# Side-chain fit in a minibinder against a Pyruvatibacter mobilis cell wall hydrolase

The site on this cell wall hydrolase from Pyruvatibacter mobilis posed a mixed chemical problem. Nonpolar helix surfaces lay among charged side chains and loops with exposed backbone, so a binder had to cover greasy surface while accommodating the polar groups beside it. All structures and binding outcomes described here were computed rather than measured.

Target sequence: MPTPIRHLPPPDVAGPPGHDDILFMTCVVVSLAGNGPEDSYVALAQMIRNRRDHALAHVSKGNPAHPLFGDGSWQLSCPPGHAVGVPSQLTRAHFRAMASICRVFAGEEKDLVDGATACHLHSETPSWSAQMIPTALIGDHFFCREQGSSI

The starting design was a 66-residue minibinder that met the target mainly through its second and third helices and the loop between them. Each mutant carried one swap and was compared with the running best, initially this design.

Starting sequence: MSEPSVDELESELEELEKKAGGKDSLIEDLLEIIRRFREVVAQSPILYRFIARKVRELVEEFEEEE

The predicted pose of the binder on its target:
């Protein structure tokens, strides 16, 4: 008789990011939030995970990539324009953000963004934001999701 | 091969945490990263180097304050 499998079923959310993804995401989050409050880092990480979940759902339907959120890779699920190279040194803000990201992926942070897949500075009014549902204001950013989006 | 292991980095941070009396949030952040992402840190030369460098800097700072 075969040995019983002890593995838990995978969660709906894909597994944690790998080593290069953690560092890249940390740099993106710091680029967006600077030396901001921990809730900004948590919210940004949750938004990136939501973007990736939508990308994975899109690809699972046979599409090559989501036009906004990428192909399921963590790097392409980050907001564009913030994918800069890794700096020569990391600051205290980078380690604060990295620790917050670790808590998000450990499932230890309350959902702050209610499914948001986008954000913008609260001082801006991008034309695309009129088509979205605002879900939170955290730090300097409004977080938004698409109408009817859910996974 | 004289580079500290991830376990040794954790031990050094735990000693610094005792000296700081829980008042240095960077020490706490580094410990959280190592404890939650130990295998990621151990398998990533780039990430390991950033963390090890920061731990060494902290050790030197505490020694200067003595």
């Amino acid at each position: 008789m075969p040995t019983p499998i002890r593995h838990l079923p995978p969660p709906d959310v894909a597994g944690p990011p790998g080593h290069d993804d953690i560092l890249f995401m940390t740099c993106v989050v710091v680029s967006l939030a600077g030396n901001g409050p921990e809730d900004s880092y948590v919210a940004l990480a949750q938004m990136i995970r939501n973007r990736r979940d939508h990308a994975l759902a899109h690809v699972s339907k046979g599409n090559p990539a989501h036009p906004l959120f990428g192909d399921g890779s963590w790097q392409l699920s980050c907001p564009p324009g913030h994918a800069v190279g890794v700096p020569s040194q990391l600051t205290r803000a980078h380690f604060r953000a990295m620790a917050s990201i670790c808590r998000v992926f450990a499932g230890e942070e309350k959902d702050l963004v209610d499914g948001a897949t986008a954000c913008h500075l609260h001082s801006e009014t991008p034309s695309w934001s009129a088509q979205m549902i605002p879900t939170a204001l955290i730090g300097d950013h409004f977080f938004c999701r698409e109408q009817g989006s859910s996974i | 091969m004289s580079e500290p292991s991830v376990d040794e980095l954790e031990s050094e941070l735990e000693e610094l945490e005792k000296k700081a009396g829980g008042k240095d949030s960077l020490i706490e952040d580094l410990l959280e990263i190592i404890r939650r992402f130990r295998e990621v840190v151990a398998q990533s030369p780039i990430l390991y180097r950033f963390i090890a460098r920061k731990v060494r800097e902290l050790v030197e700072e505490f020694e200067e304050e003595e």

## 1. Leu47 to Tyr

Binder Leu47, in the third helix, packed against target Met98. Swapping it for Tyr greatly reduced predicted engagement relative to the running best. No reliable bound structure emerged, perhaps because the rigid phenol could not fit where leucine had.

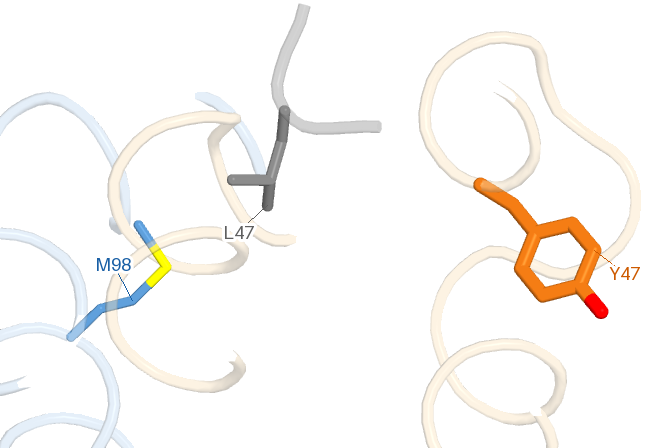
Leu47 to Tyr, laid onto the earlier pose near target Met98, with the old side chain gray, the new one orange and target residues blue. These views use one predicted model apiece and draw its polar contacts as dashes; the description keeps to bonds found in a majority of the models.

## 2. Lys54 to Leu

Further along that helix, binder Lys54 lay against target Phe95. Leu here was predicted to weaken binding sharply, and the complex could not be modelled with confidence. Leucine kept the hydrocarbon character, so lysine's reach or charged tip probably mattered.

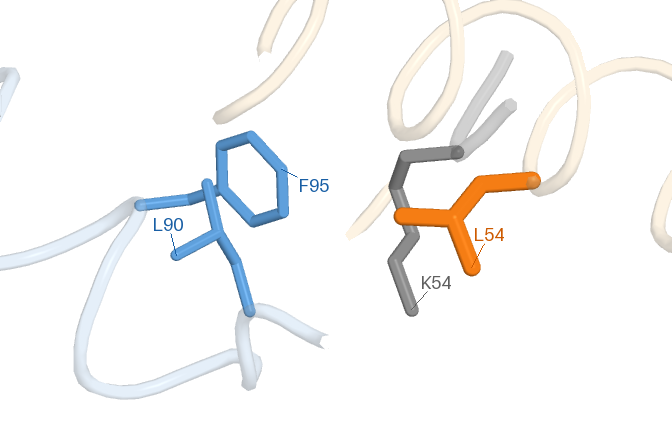
Lys54 to Leu, with target Leu90 and Phe95.

## 3. Ser44 to Phe

Binder Ser44, in the connecting loop, touched target His19. With Phe in its place, binding was expected to be much weaker. The mutant had no dependable pose, suggesting that the loop lacked room for a ring.

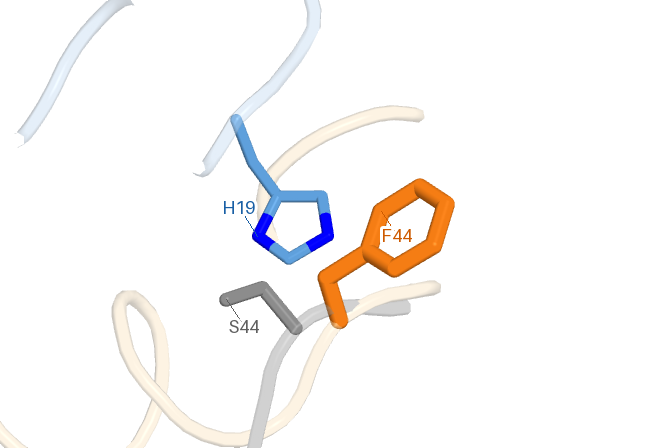
Ser44 to Phe, beside target His19.

## 4. Leu30 to Glu

Binder Leu30, in the second helix, rested on target Phe95. The modelled effect of Glu on engagement was a steep drop, with no trustworthy complex. Pressing a carboxylate against an aromatic face would probably cost hydration while giving up nonpolar packing.

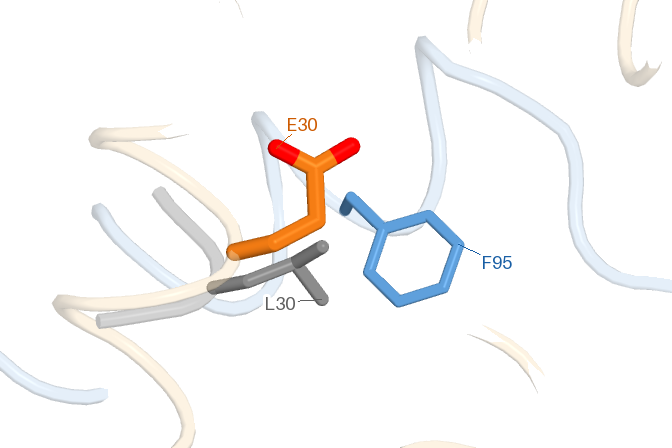
Leu30 to Glu, beside target Phe95.

## 5. Lys54 to Phe

This swap put Phe in place of binder Lys54, next to target Phe95. It greatly weakened predicted binding and left the pose uncertain. As with Leu, a purely nonpolar side chain seemed a poor substitute, even one capable of ring stacking.

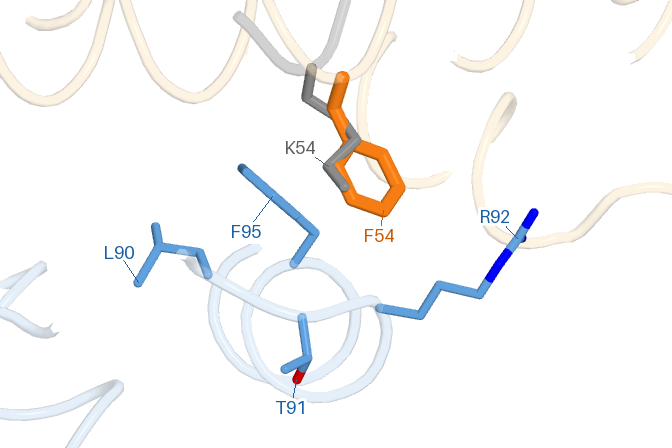
Lys54 to Phe, with target Leu90, Thr91, Arg92 and Phe95.

## 6. Ser44 to Leu

Binder Ser44, the loop residue against target His19, became Leu. The calculations pointed to far looser binding and no settled arrangement. Though smaller than Phe, leucine may still have crowded the loop, and it also lacked serine's hydroxyl.

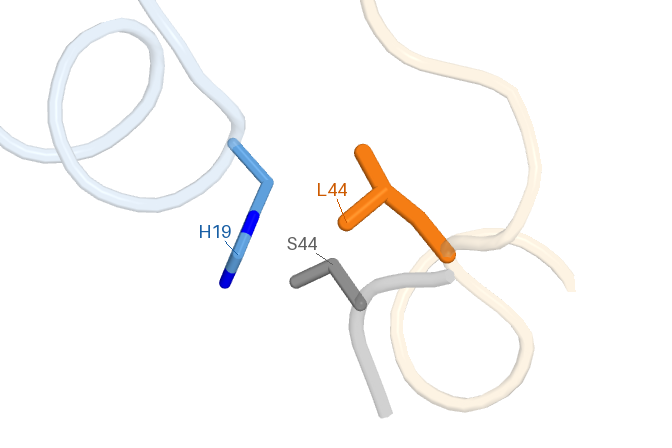
Ser44 to Leu, laid onto the earlier pose near target His19.

## 7. Ser44 to Asp

Asp offered a short, charged alternative to binder Ser44 at target His19. Predicted engagement fell far below the running best, without a credible pose. Polarity was evidently not enough, and the results at this position together suggested a need for serine's small size or its hydroxyl.

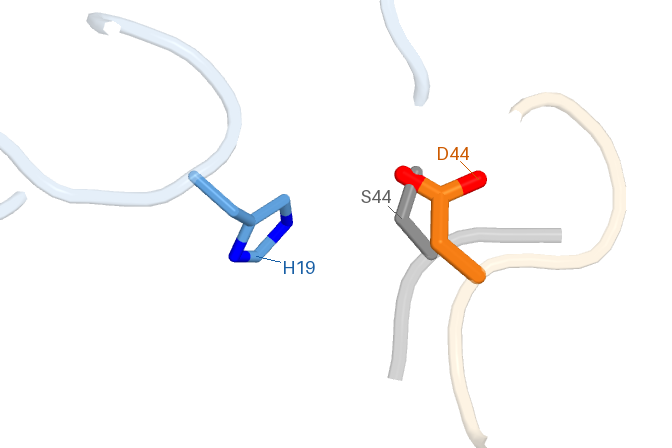
Ser44 to Asp, beside target His19.

## 8. Ile33 to Val

Binder Ile33, in the second helix, packed against target Phe95, Met98, Ala99 and Cys102. Trimming it to Val weakened modelled binding. Valine kept the other contacts but no longer reached Phe95, a plausible source of the loss.

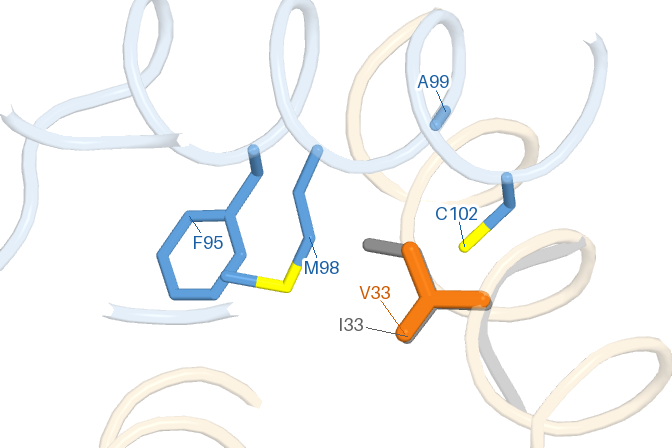
Ile33 to Val, with target Phe95, Met98, Ala99 and Cys102.

## 9. Ile33 to Trp

Binder Ile33 was next enlarged to Trp, over the same target patch from Phe95 to Cys102. Binding was expected to be far weaker, and no convincing complex formed. The indole probably overfilled a space that valine had underfilled.

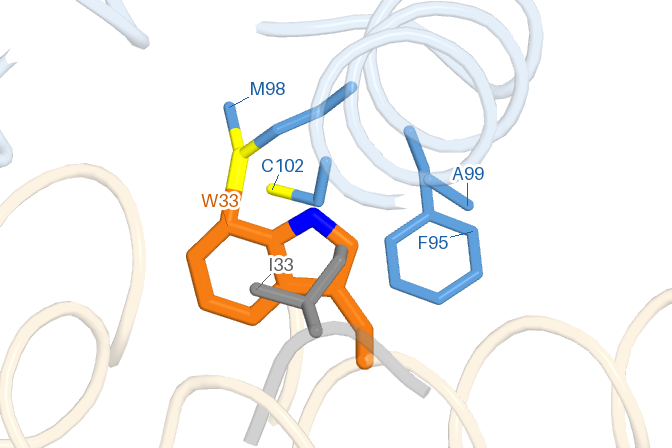
Ile33 to Trp, with target Phe95, Met98, Ala99 and Cys102.

## 10. Leu47 to Met

Binder Leu47, which touched target Met98, was swapped for the more flexible Met. Computed engagement was greatly reduced. The new side chain met target His19 and Ile22 instead of Met98, and binder Ile33 lost target Phe95. Alongside the Tyr result, this suggested that leucine's particular shape helped seat the binder.

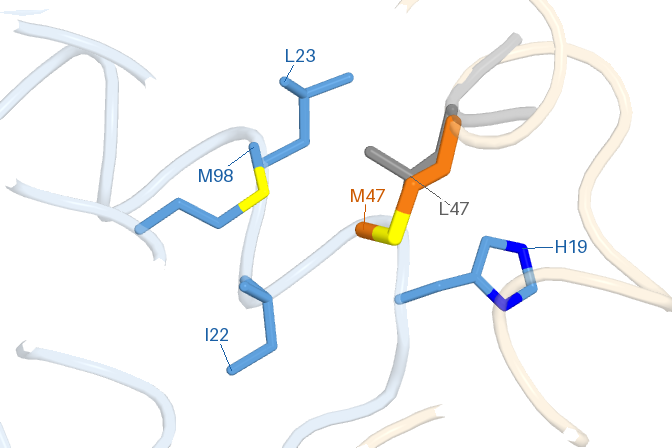
Leu47 to Met, with target His19, Ile22, Leu23 and Met98.

## 11. Glu32 to Lys

Binder Glu32, in the second helix, touched target Ala99 and formed a salt bridge with target Arg103. Reversing its charge with Lys severely weakened predicted binding, leaving no reliable pose. An attraction to the arginine had presumably become a repulsion.

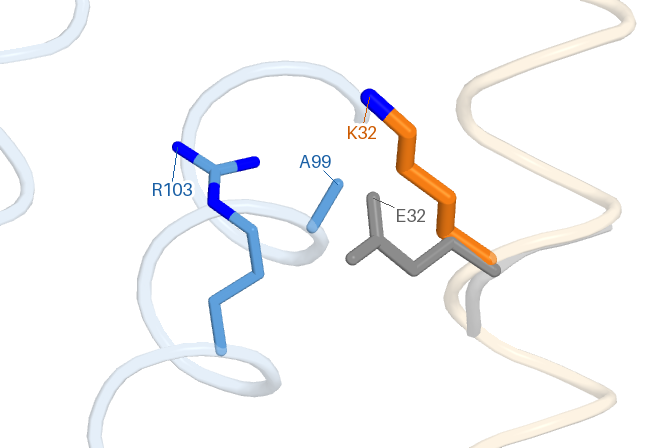
Glu32 to Lys, with target Ala99 and Arg103.

## 12. Phe37 to Tyr

Binder Phe37, late in the second helix, packed against target Ile22 and Cys102. With Tyr, binding was expected to be about the same, and the swap was not kept. The ring held the same contacts, and its hydroxyl apparently neither helped nor hindered.

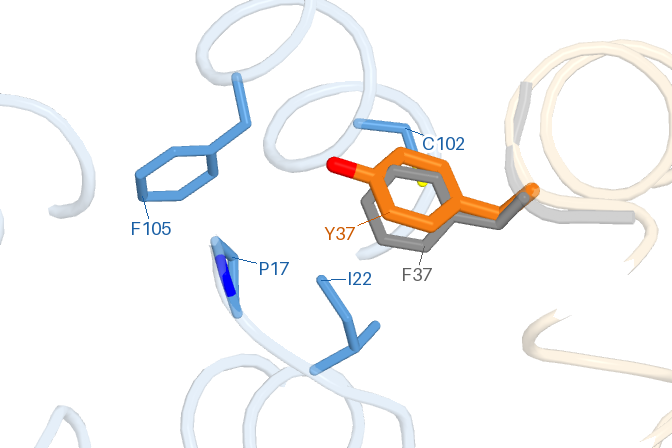
Phe37 to Tyr, with target Pro17, Ile22, Cys102 and Phe105.

## 13. Arg36 to Glu

Binder Arg36, in the second helix, lay along target Cys102 and Ala106 and formed a salt bridge with target Glu108. Glu cut predicted engagement drastically, and the mutant could not be placed with confidence. Facing one carboxylate with another was the likely cause.

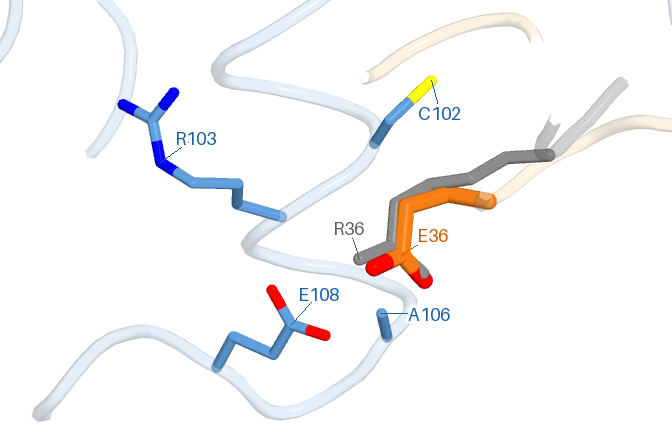
Arg36 to Glu, with target Cys102, Arg103, Ala106 and Glu108.

## 14. Phe37 to Leu

Leu replaced the ring of binder Phe37 against target Ile22 and Cys102. This swap strengthened predicted binding, and the mutant became the running best. Leucine touched the same residues, so the contacts did not explain the gain. A smaller side chain may simply have settled more easily than either ring.

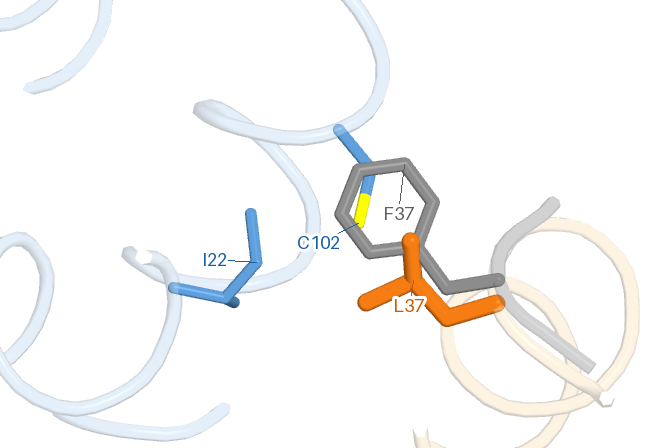
Phe37 to Leu, with target Ile22 and Cys102.

## 15. Arg36 to His

In the Leu37 design, binder Arg36 touched target Cys102 and still paired with target Glu108. Introducing His was expected to make binding much weaker. Histidine kept Cys102 but lost the salt bridge, while binder Glu32 came close to the like-charged Glu108 and binder Phe50 lost target Leu23. As with Glu, removing the long, positive side chain probably drove the decline.

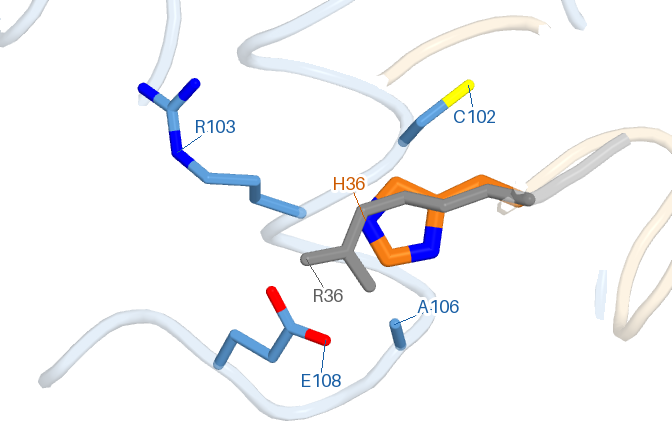
Arg36 to His, with target Cys102, Arg103, Ala106 and Glu108.

## 16. Phe50 to Trp

Binder Phe50, in the third helix, nestled among target Leu23 and loop residues Val86, Ser88, Gln89 and Leu90. Trp lowered modelled engagement far below the running best and gave no dependable structure. The space around the phenyl ring was probably too snug for an indole.

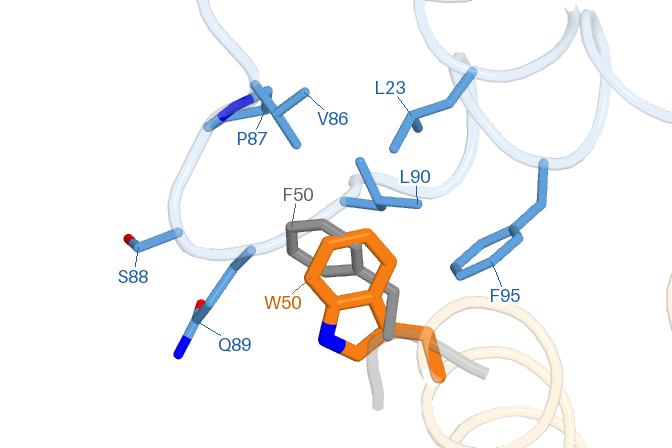
Phe50 to Trp, with target Leu23, Val86 through Leu90, and Phe95.

## 17. Val40 to Met

Binder Val40, in the connecting loop, touched target His19. Swapping it for Met strengthened computed binding, and this mutant, which retained Leu37, became the running best. Methionine kept His19 and also reached target Ile22, so its length probably paid off by covering more nonpolar surface.

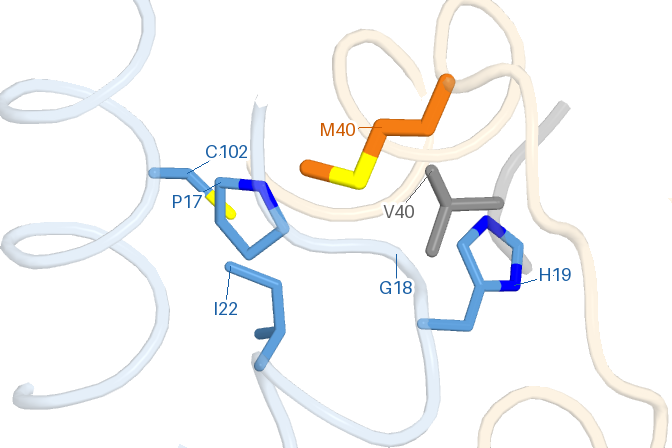
Val40 to Met, with the old binder laid onto the new pose near target Pro17, Gly18, His19, Ile22 and Cys102.

## 18. Lys54 to Arg

Binder Lys54 now hydrogen-bonded to the backbone of target Leu90 as well as lying against target Phe95. With Arg, predicted binding was little different, and Lys was retained. Arginine kept Phe95 but not the hydrogen bond, while binder Asp24 lost its salt bridge to target Arg92 and binder Leu47 lost target Leu23. Given the Leu and Phe results, a long, positive side chain seemed to matter more than that particular bond.

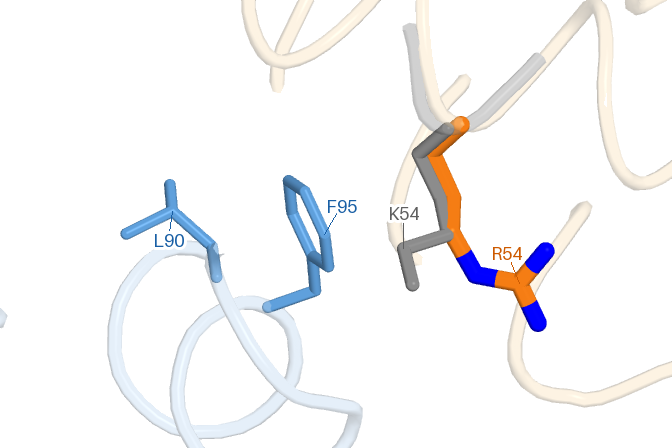
Lys54 to Arg, with target Leu90 and Phe95.

## 19. Tyr48 to Gln

In the running best, binder Tyr48 of the third helix packed against target His19. Gln reduced predicted engagement and was not kept. It made no lasting target contact, and although binder Met40 gained target Gly18, binder Leu47 lost target Leu23. The tyrosine ring probably helped hold this end of the interface together.

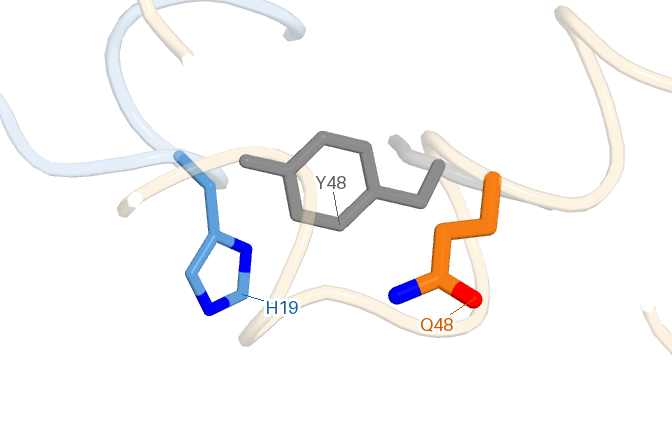
Tyr48 to Gln, beside target His19.

## The resulting design

The best design overall combined Phe37 to Leu with Val40 to Met. It was predicted to bind far better than the start, with a confidently modelled interface. Target His19 was enclosed by binder Leu37, Met40, Ala42, Gln43, Ser44, Leu47 and Tyr48 through packing and hydrogen bonds, and Ser44 also hydrogen-bonded to target Asp20.

Final sequence: MSEPSVDELESELEELEKKAGGKDSLIEDLLEIIRRLREMVAQSPILYRFIARKVRELVEEFEEEE

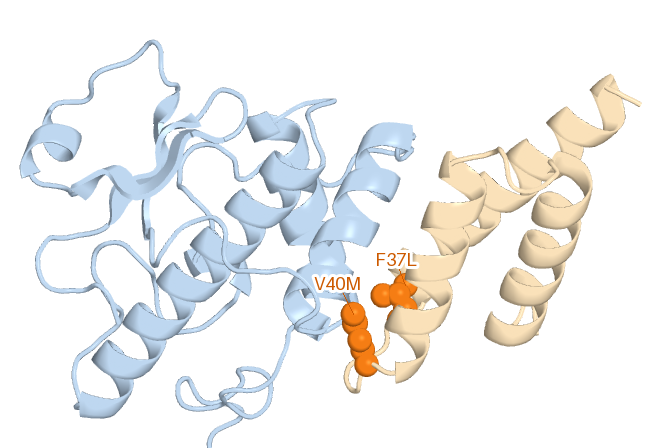
The whole final complex, with the target pale blue, the binder pale orange and side chains that differ from the start as orange spheres.

## What this target wants

The predictions favored closely sized nonpolar side chains at the center: binder Leu30 and Ile33 on the target helix bearing Phe95 and Met98, Leu47 between Met98 and Leu23, and Phe50 against the loop from Val86 to Leu90. Near target His19 and Ile22, they favored binder Leu37 over an aromatic ring, the longer reach of Met40, a small Ser44 and the ring of Tyr48.

At the edges they favored an acid at binder position 32 for target Arg103, Arg at 36 for target Glu108, and Lys or Arg at 54 beside target Phe95. They disfavored reversing or removing those charges, placing an acid at 30, enlarging 33, 44, 47 or 50, shortening 33, and trading Leu47 for the more flexible Met.